The target is an ESX-1 secretion-associated protein from Mycobacteriaceae: MTDLLLQVDPEALLSFAQQLEGRADDLEAGLAAERAKVEDAVRRSGSMYTRDGRTAPVFKPLGSALSGVLDRAESNVQAVTATLRHDATMLREFVAQHEAAEQRAVRAWETGEIQVKPRGAA

The starting antibody Fv, numbered sequentially along each chain, is: VH: QITLKESGPTLVKPTQTLTLTCTVSGFSLTSYYVHWIRQPPGKALEWLGVIRGNGNTRYNAAFMSRLTITKDNSKNQVVLTMNNMDPVDTATYYCARYDRSAIYLDYWGQGTLVTVSS VL: DIQMTQSPSSLSASVGDRVTITCKASQDIYRMLAWYQQKPGKAPKLLIYDAKKRFTGVPDRFSGSGYGTDFTFTISSLQPEDIATYFCQQSLSTPRTFGQGTKLEIK

Backbone model:
């Protein structure tokens, strides 16, 4: 970390929060795409053996086992994405709190409550 | 409906001060930032600066010596002031809204062409 | 400052064609890129943000992709109303910087 002369940079922090949310979205979309591929492949394999497109009984245990693996993967992904979204929310709240604190300091200076001019005062 | 509209003089003489007003509707200037951007004829858009919800500003270093952005939240107006205009400052000037949650310029004014000439 | 290099500068295509426009950043901007449409005399409109997400009300034929420094904007089937100038913008840092634009025309 090399923020040597600190001013809060709202746009940079908000950009980082958006990046965390985007990574969470990508993980969720990736898992959803893989589940759809597996489910389609199971359907196609089963329909090769029946005229009405139902899954042949011999393939049902495979579909169940694959669904179980995907459910576990989904649970793990959800834990990671929950953390990423929480951190993004905290960054966004920090920016809002900082902007509010700057506004309170400006009002206090304008009313004479403090005698040192804060950032953001005219 | 969210709108922004730039207004002000369309012709300015060299050395004069340009003042443009961005009038907004459909959102609060305390909740959203407003950016100013310009486009010289035939050239890329150039970012000028931002005024934030709490009144703080940030300017492009290339313009900061002669650029001021102010606002009046109750009038829904953001004002751009640029001193010492030169013919190279001829451009279409835009204001645009920045949403802290979306972090992009989601709504723009249609722009106003400012010509700087004798 | 982050430089955005957009190509091509102009493009002519027929209705129904797939159109591709590229944008390169001078440094890693992750996914912090937006695409705008601007018709003559009109306000720019946000089409794509975060490199690949369509803004509200944007038709499915518009899409974006990329990460890092290389980004692509695609119109899957060009419509007559898509005549416009398109430009990219990085949202990682100030100053915000823009591609020079691509003027799209219909043959």
């Amino acid at each position: 970390m090399t923020d040597l002369l600190l001013q809060v940079d709202p746009e940079a922090l908000l950009s980082f929060a958006q990046q965390l949310e985007g990574r969470a979205d990508d993980l969720e979309a990736g898992l959803a795409a893989e589940r759809a591929k597996v489910e389609d492949a199971v359907r196609r394999s089963g329909s090769m053996y029946t005229r009405d497109g139902r899954t042949a009984p011999v393939f049902k245990p495979l579909g169940s086992a694959l669904s179980g693996v995907l459910d576990r993967a989904e649970s793990n992904v959800q834990a990671v994405t929950a953390t990423l979204r929480h951190d993004a929310t905290m960054l966004r709240e920090f920016v809002a709190q900082h902007e509010a604190a700057e506004q309170r300091a400006v009002r206090a200076w304008e009313t004479g409550e403090i005698q040192v001019k804060p950032r953001g005062a005219a | 409906q969210i709108t922004l509209k730039e207004s002000g003089p369309t012709l300015v003489k060299p050395t004069q001060t340009l003042t443009l007003t961005c009038t907004v509707s459909g959102f609060s200037l305390t909740s959203y930032y407003v950016h100013w951007i310009r486009q010289p004829p035939g050239k890329a858009l150039e970012w000028l600066g931002v005024i934030r919800g709490n009144g703080n500003t940030r300017y492009n270093a290339a313009f900061m010596s002669r650029l001021t952005i102010t606002k009046d939240n109750s009038k829904n107006q953001v004002v751009l002031t640029m001193n010492n205009m030169d013919p190279v400052d001829t451009a279409t000037y835009y204001c645009a809204r920045y949403d802290r949650s979306a972090i992009y310029l989601d709504y723009w004014g249609q722009g106003t062409l400012v010509t700087v000439s004798s | 400052d982050i430089q955005m290099t957009q190509s091509p500068s102009s493009l002519s295509a027929s209705v129904g064609d797939r159109v591709t426009i590229t944008c390169k950043a001078s440094q890693d901007i992750y996914r912090m890129l937006a695409w705008y449409q601007q018709k003559p005399g009109k306000a720019p409109k946000l089409l794509i943000y975060d490199a690949k997400k369509r803004f509200t009300g944007v038709p499915d034929r518009f899409s974006g992709s990329g990460y890092g420094t290389d980004f692509t904007f695609t119109i899957s089937s060009l419509q007559p109303e898509d005549i416009a100038t398109y430009f990219c913008q990085q949202s990682l840092s100030t100053p915000r910087t823009f591609g020079q634009g691509t003027k799209l025309e219909i043959k």

All structures and effects on binding described here come from computational prediction, not laboratory measurement.

In trial 1, the modeled complex suggests that heavy R52Y/N54L/R58K/R100Y loosens binding relative to the starting design. Originally, heavy R52, R58 and R100 form salt bridges with target E11, D9 and E99, respectively, and heavy N54 hydrogen-bonds to target E102. The variant cannot be placed reliably, so its contacts are unknown, but withdrawing positive charge from this acidic surface is a plausible cause.

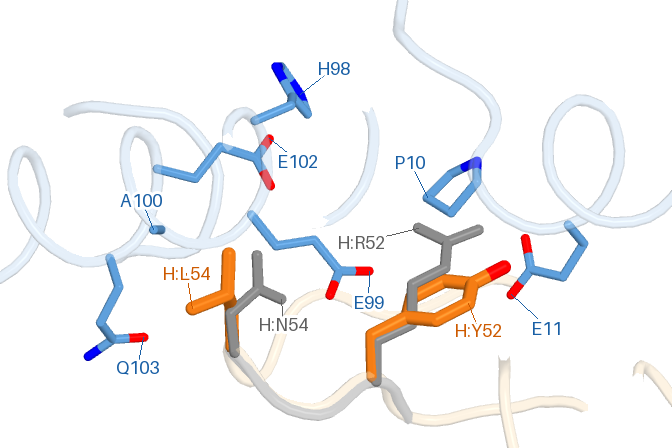
Heavy N54L/R52Y is overlaid on the earlier pose near target P10, E11, E99 and E102, with old side chains gray, new ones orange and target residues blue. Throughout, dashed lines are the polar contacts of just the one model drawn; some don't hold up in repeat predictions, and the text doesn't count them.

In trial 2, the variant with heavy R58W/I103F and light R31K/D50P has a weaker predicted interaction. Beforehand, heavy R58 and light R31 pair with target D9 and D26, heavy I103 rests against target L14, S15 and Q18, and light D50 grazes Q18. No dependable pose emerges. The aromatic rings may crowd the interface, or proline may distort its loop.

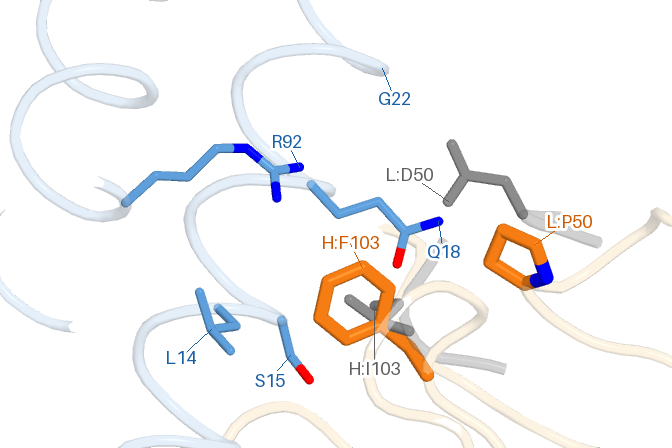
Heavy I103F and light D50P are shown with target L14, S15 and Q18.

With heavy N54K/S101E/I103N applied in trial 3, binding is expected to fall. Heavy N54 and the backbone of heavy S101 originally hydrogen-bond to target E102 and R92. The new charges look complementary to those partners, yet the variant's placement is uncertain. One possible cost is putting polar asparagine where isoleucine covers the hydrophobic target L14.

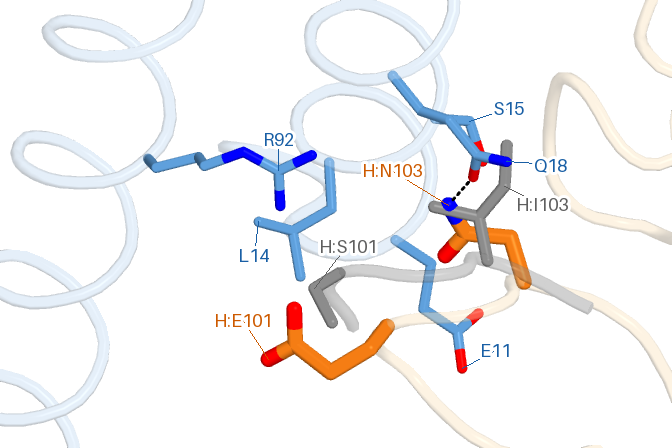
Heavy I103N/S101E is shown with target L14, S15, Q18 and R92.

For trial 4, modeling suggests that heavy R52Y with light R31K leaves binding about the same. Heavy Y52 gives up the salt bridge to target E11, but lies against P10 and E11 and hydrogen-bonds to D9. Light K31 stays positive but loses the bridge to target D26. New hydrogen bonds from heavy H35 to target E11 and light D50 to target Q18 may help offset these losses. The starting design remains the best design so far.

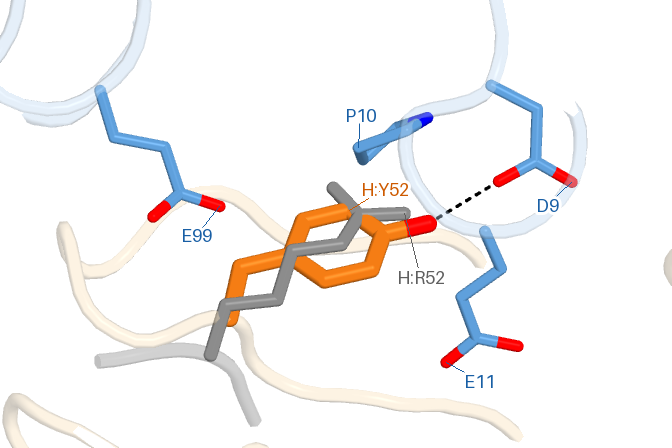
Heavy R52Y is shown with target D9, P10 and E11.

In the heavy R52Y/N54L/R58K/R100F variant of trial 5, the computed interaction weakens. It replaces the same partners of target D9, E11, E99 and E102 as trial 1, and again yields no trustworthy pose. In this combination, neither phenylalanine nor tyrosine appears able to stand in for heavy R100, which both contacts target L14 and pairs with E99.

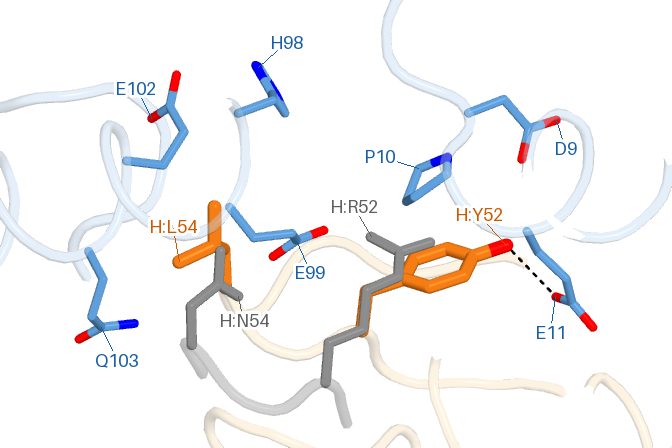
Heavy N54L/R52Y is shown with target D9, E11, E99 and E102.

With heavy R100F/S101D/Y104R in trial 6, predicted binding is reduced. In the starting design, heavy R100 and S101 both hydrogen-bond to target R92 through their backbones, while heavy Y104 only brushes target Q18. The new contacts are unresolved, but phenylalanine cannot keep the salt bridge to target E99, and an arginine farther along the loop apparently does not compensate.

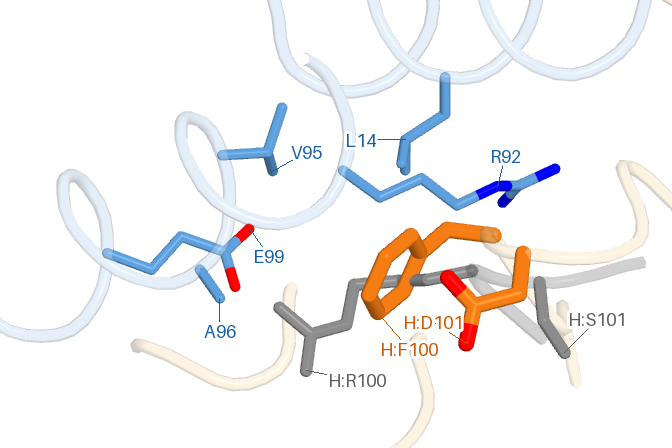
Heavy R100F/S101D is overlaid on the earlier pose near target L14, R92 and E99.

In trial 7, the modeled complex suggests that heavy Y98L/A102P tightens binding. Heavy L98 only skims target E11, where tyrosine made fuller contact, and heavy P102, like alanine, hardly reaches target Q18. The gains lie nearby: heavy I103 trades contact with target S15 for E11, and both its backbone and light D50 hydrogen-bond to target Q18. Proline may steady the heavy CDR3 loop while leucine gives it room, though neither is tested alone. Both substitutions are carried forward.

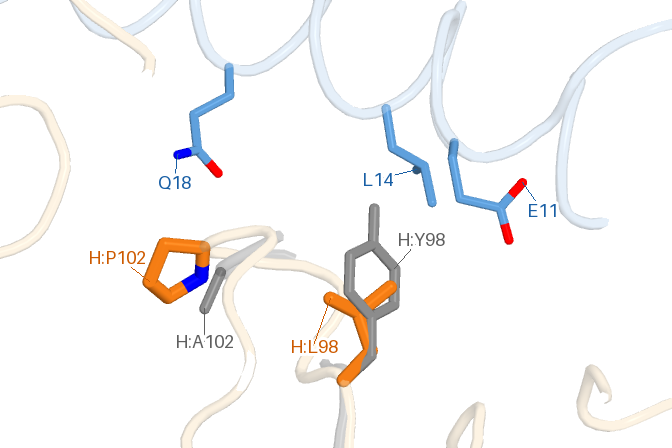
Heavy Y98L/A102P is shown with target E11, L14 and Q18.

In trial 8, the heavy Y33T/G55M variant has a weaker modeled interaction than the best design so far. Heavy Y33 lies against target P10, E11 and E99 and hydrogen-bonds to E99, whereas the short threonine makes no lasting contact. Heavy M55, like glycine, merely grazes target G120. Losing the ring is the likelier cause, and a new salt bridge from light R96 to target E11 seems insufficient to make up for it.

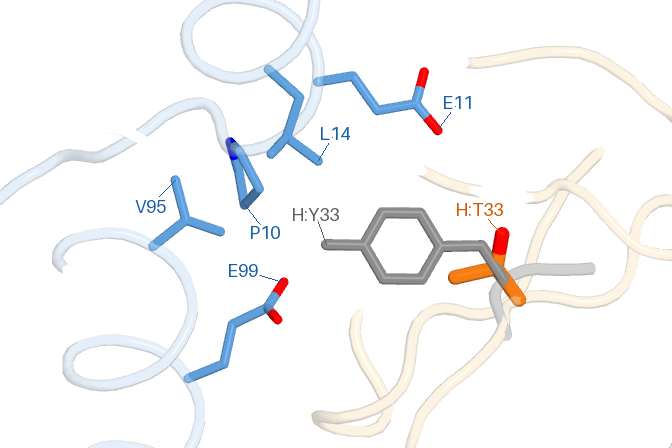
Heavy Y33T is shown with target P10, E11 and E99.

With heavy N54L/R100F applied in trial 9, binding is predicted to drop sharply. In the best design so far, heavy N54 hydrogen-bonds to target E102 and the backbone of E99, while heavy R100 pairs with that same E99. No reliable pose results, perhaps because two hydrophobic replacements leave these acidic groups short of polar partners.

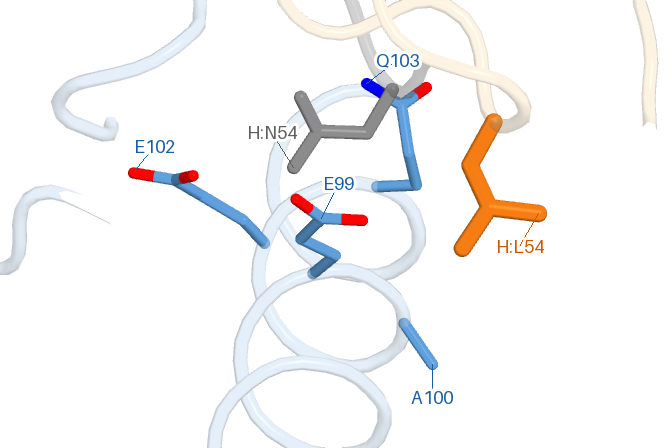
Heavy N54L is shown with target E99, E102 and Q103.

For trial 10, modeling suggests that heavy Y33N/N56Y with light R31L greatly loosens binding. The original residues hold separate sites: heavy Y33 at target P10, E11 and E99, heavy N56 at target E102 and R119, and light R31 at target G22 and D26. The variant's contacts cannot be assigned, but disturbing all these sites together may leave too little to anchor it.

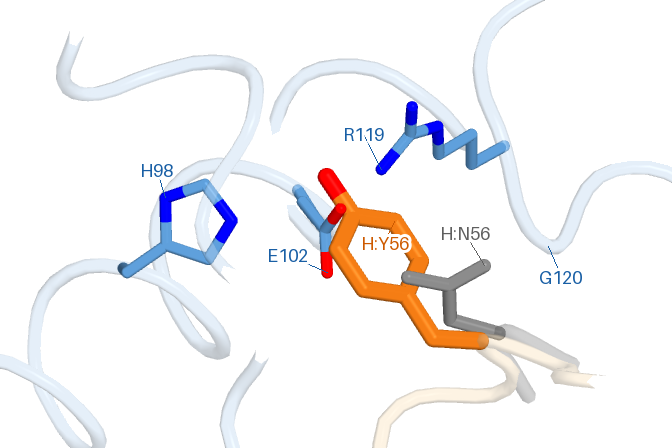
Heavy N56Y is overlaid on the earlier pose near target E102, R119 and G120.

In trial 11, the variant with heavy N54S and light M32I/L92F has a stronger predicted interaction. Heavy S54 is small and polar and, like asparagine, hydrogen-bonds to target E102 and E99, the latter through its own backbone. Light I32 contacts target Q18 and Q19, where methionine met S15 and Q19. Light F92 turns a glancing touch into packing against target Q19 and a backbone hydrogen bond to S15. A closer fit along this helix may explain the gain, though the credit cannot be divided. All three substitutions are kept.

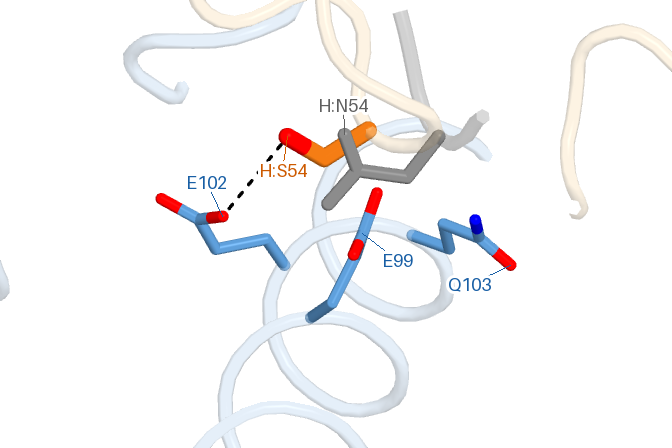
Heavy N54S is shown with target E99, E102 and Q103.

With light R31Y/K53N in trial 12, computed binding is greatly reduced. Light R31 and K53 form salt bridges with target D26 and D25, and both bridges disappear. Light Y31 still reaches target G22 and the R23 backbone, but light N53 has no stable contact, and light Y30 loses its hold on target G22 and D26. Trial 4 tolerates losing the bridge from light position 31 while retaining the charge, so neutralizing both positions is a likely problem here.

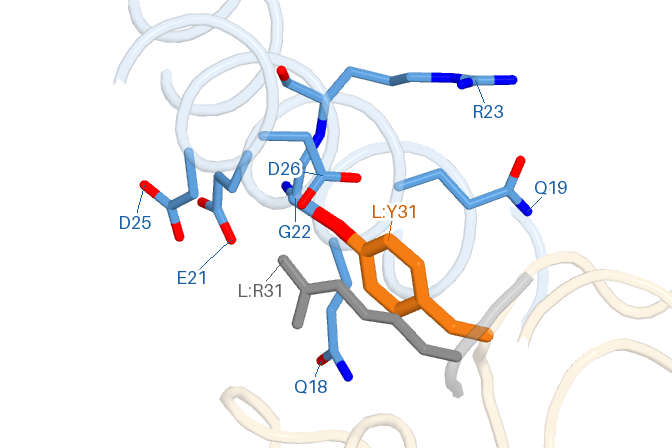
Light R31Y is shown with target G22, R23, D25 and D26.

In trial 13, the modeled complex suggests that heavy L98F/D99E with light S93G/R96Y tightens binding. None of the replaced residues touches the target consistently. Afterward, heavy F98 rests on target L14, a natural hydrophobic pairing, and light Y96 brushes target E11, while heavy E99 and light G93 still lack steady contacts. Light T94 gains packing against target E11, heavy I103 swaps packing on target Q18 for a backbone hydrogen bond, and heavy R100 loses its backbone bond to target R92. The phenylalanine is a plausible contributor, but it is not tested separately. All four substitutions are retained.

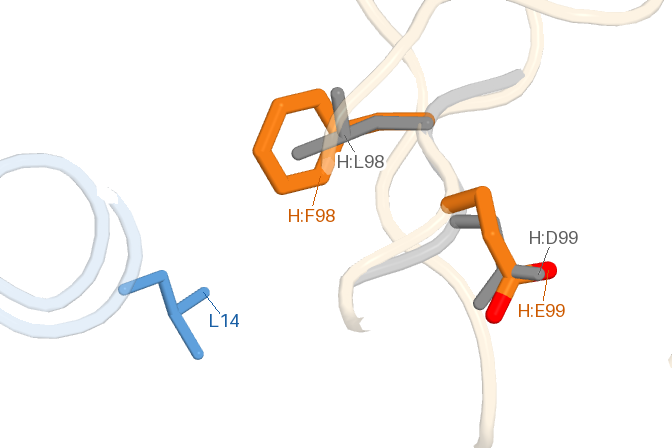
Heavy L98F/D99E is shown with target L14.

In the heavy V50Y/R58S variant of trial 14, the predicted interaction is much weaker. Heavy V50 scarcely reaches target E11, while heavy R58 forms a salt bridge with target D9. The variant has no convincing pose. Serine cannot supply that charge, and tyrosine may be too bulky for the valine's place.

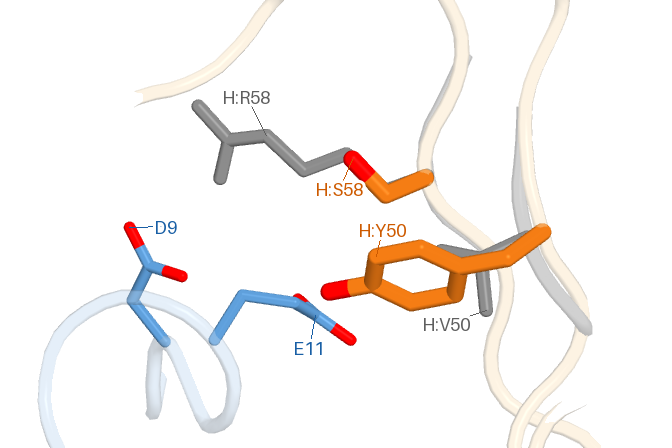
Heavy R58S/V50Y is overlaid on the earlier pose near target D9 and E11.

The best design overall comes from trial 13 and carries heavy N54S/Y98F/D99E/A102P and light M32I/L92F/S93G/R96Y. It is predicted to bind far better than the starting design, with moderate confidence in its modeled interface.

Its sequence is: VH: QITLKESGPTLVKPTQTLTLTCTVSGFSLTSYYVHWIRQPPGKALEWLGVIRGSGNTRYNAAFMSRLTITKDNSKNQVVLTMNNMDPVDTATYYCARFERSPIYLDYWGQGTLVTVSS VL: DIQMTQSPSSLSASVGDRVTITCKASQDIYRILAWYQQKPGKAPKLLIYDAKKRFTGVPDRFSGSGYGTDFTFTISSLQPEDIATYFCQQSFGTPYTFGQGTKLEIK

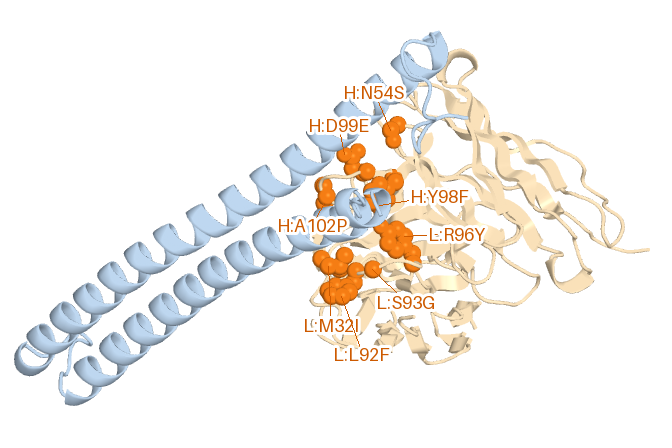
The whole final complex is shown with the target pale blue, the binder pale orange and the side chains that differ from the start as orange spheres.

Against this target, the predictions favor positive side chains facing its acidic residues: heavy R58 at target D9, heavy R100 at target E99, and light R31 and K53 at target D26 and D25. Heavy R52 pairs with target E11, although tyrosine is tolerated there alongside light R31K. They also favor tyrosine at heavy 33, spanning target P10 and E99, and a small hydrogen-bonding residue at heavy 54, beside target E102.

Between these polar anchors, the favored design sets hydrophobic side chains along the target helix: heavy F98 and I103 on target L14, and light I32 and F92 around target Q18 and Q19, with heavy P102 possibly steadying its loop. The combinations to avoid are those that neutralize several positive residues, shrink heavy Y33, put leucine at heavy 54, or replace heavy R58, R100 or I103. Because every trial combines substitutions, each preference at a single position remains an inference.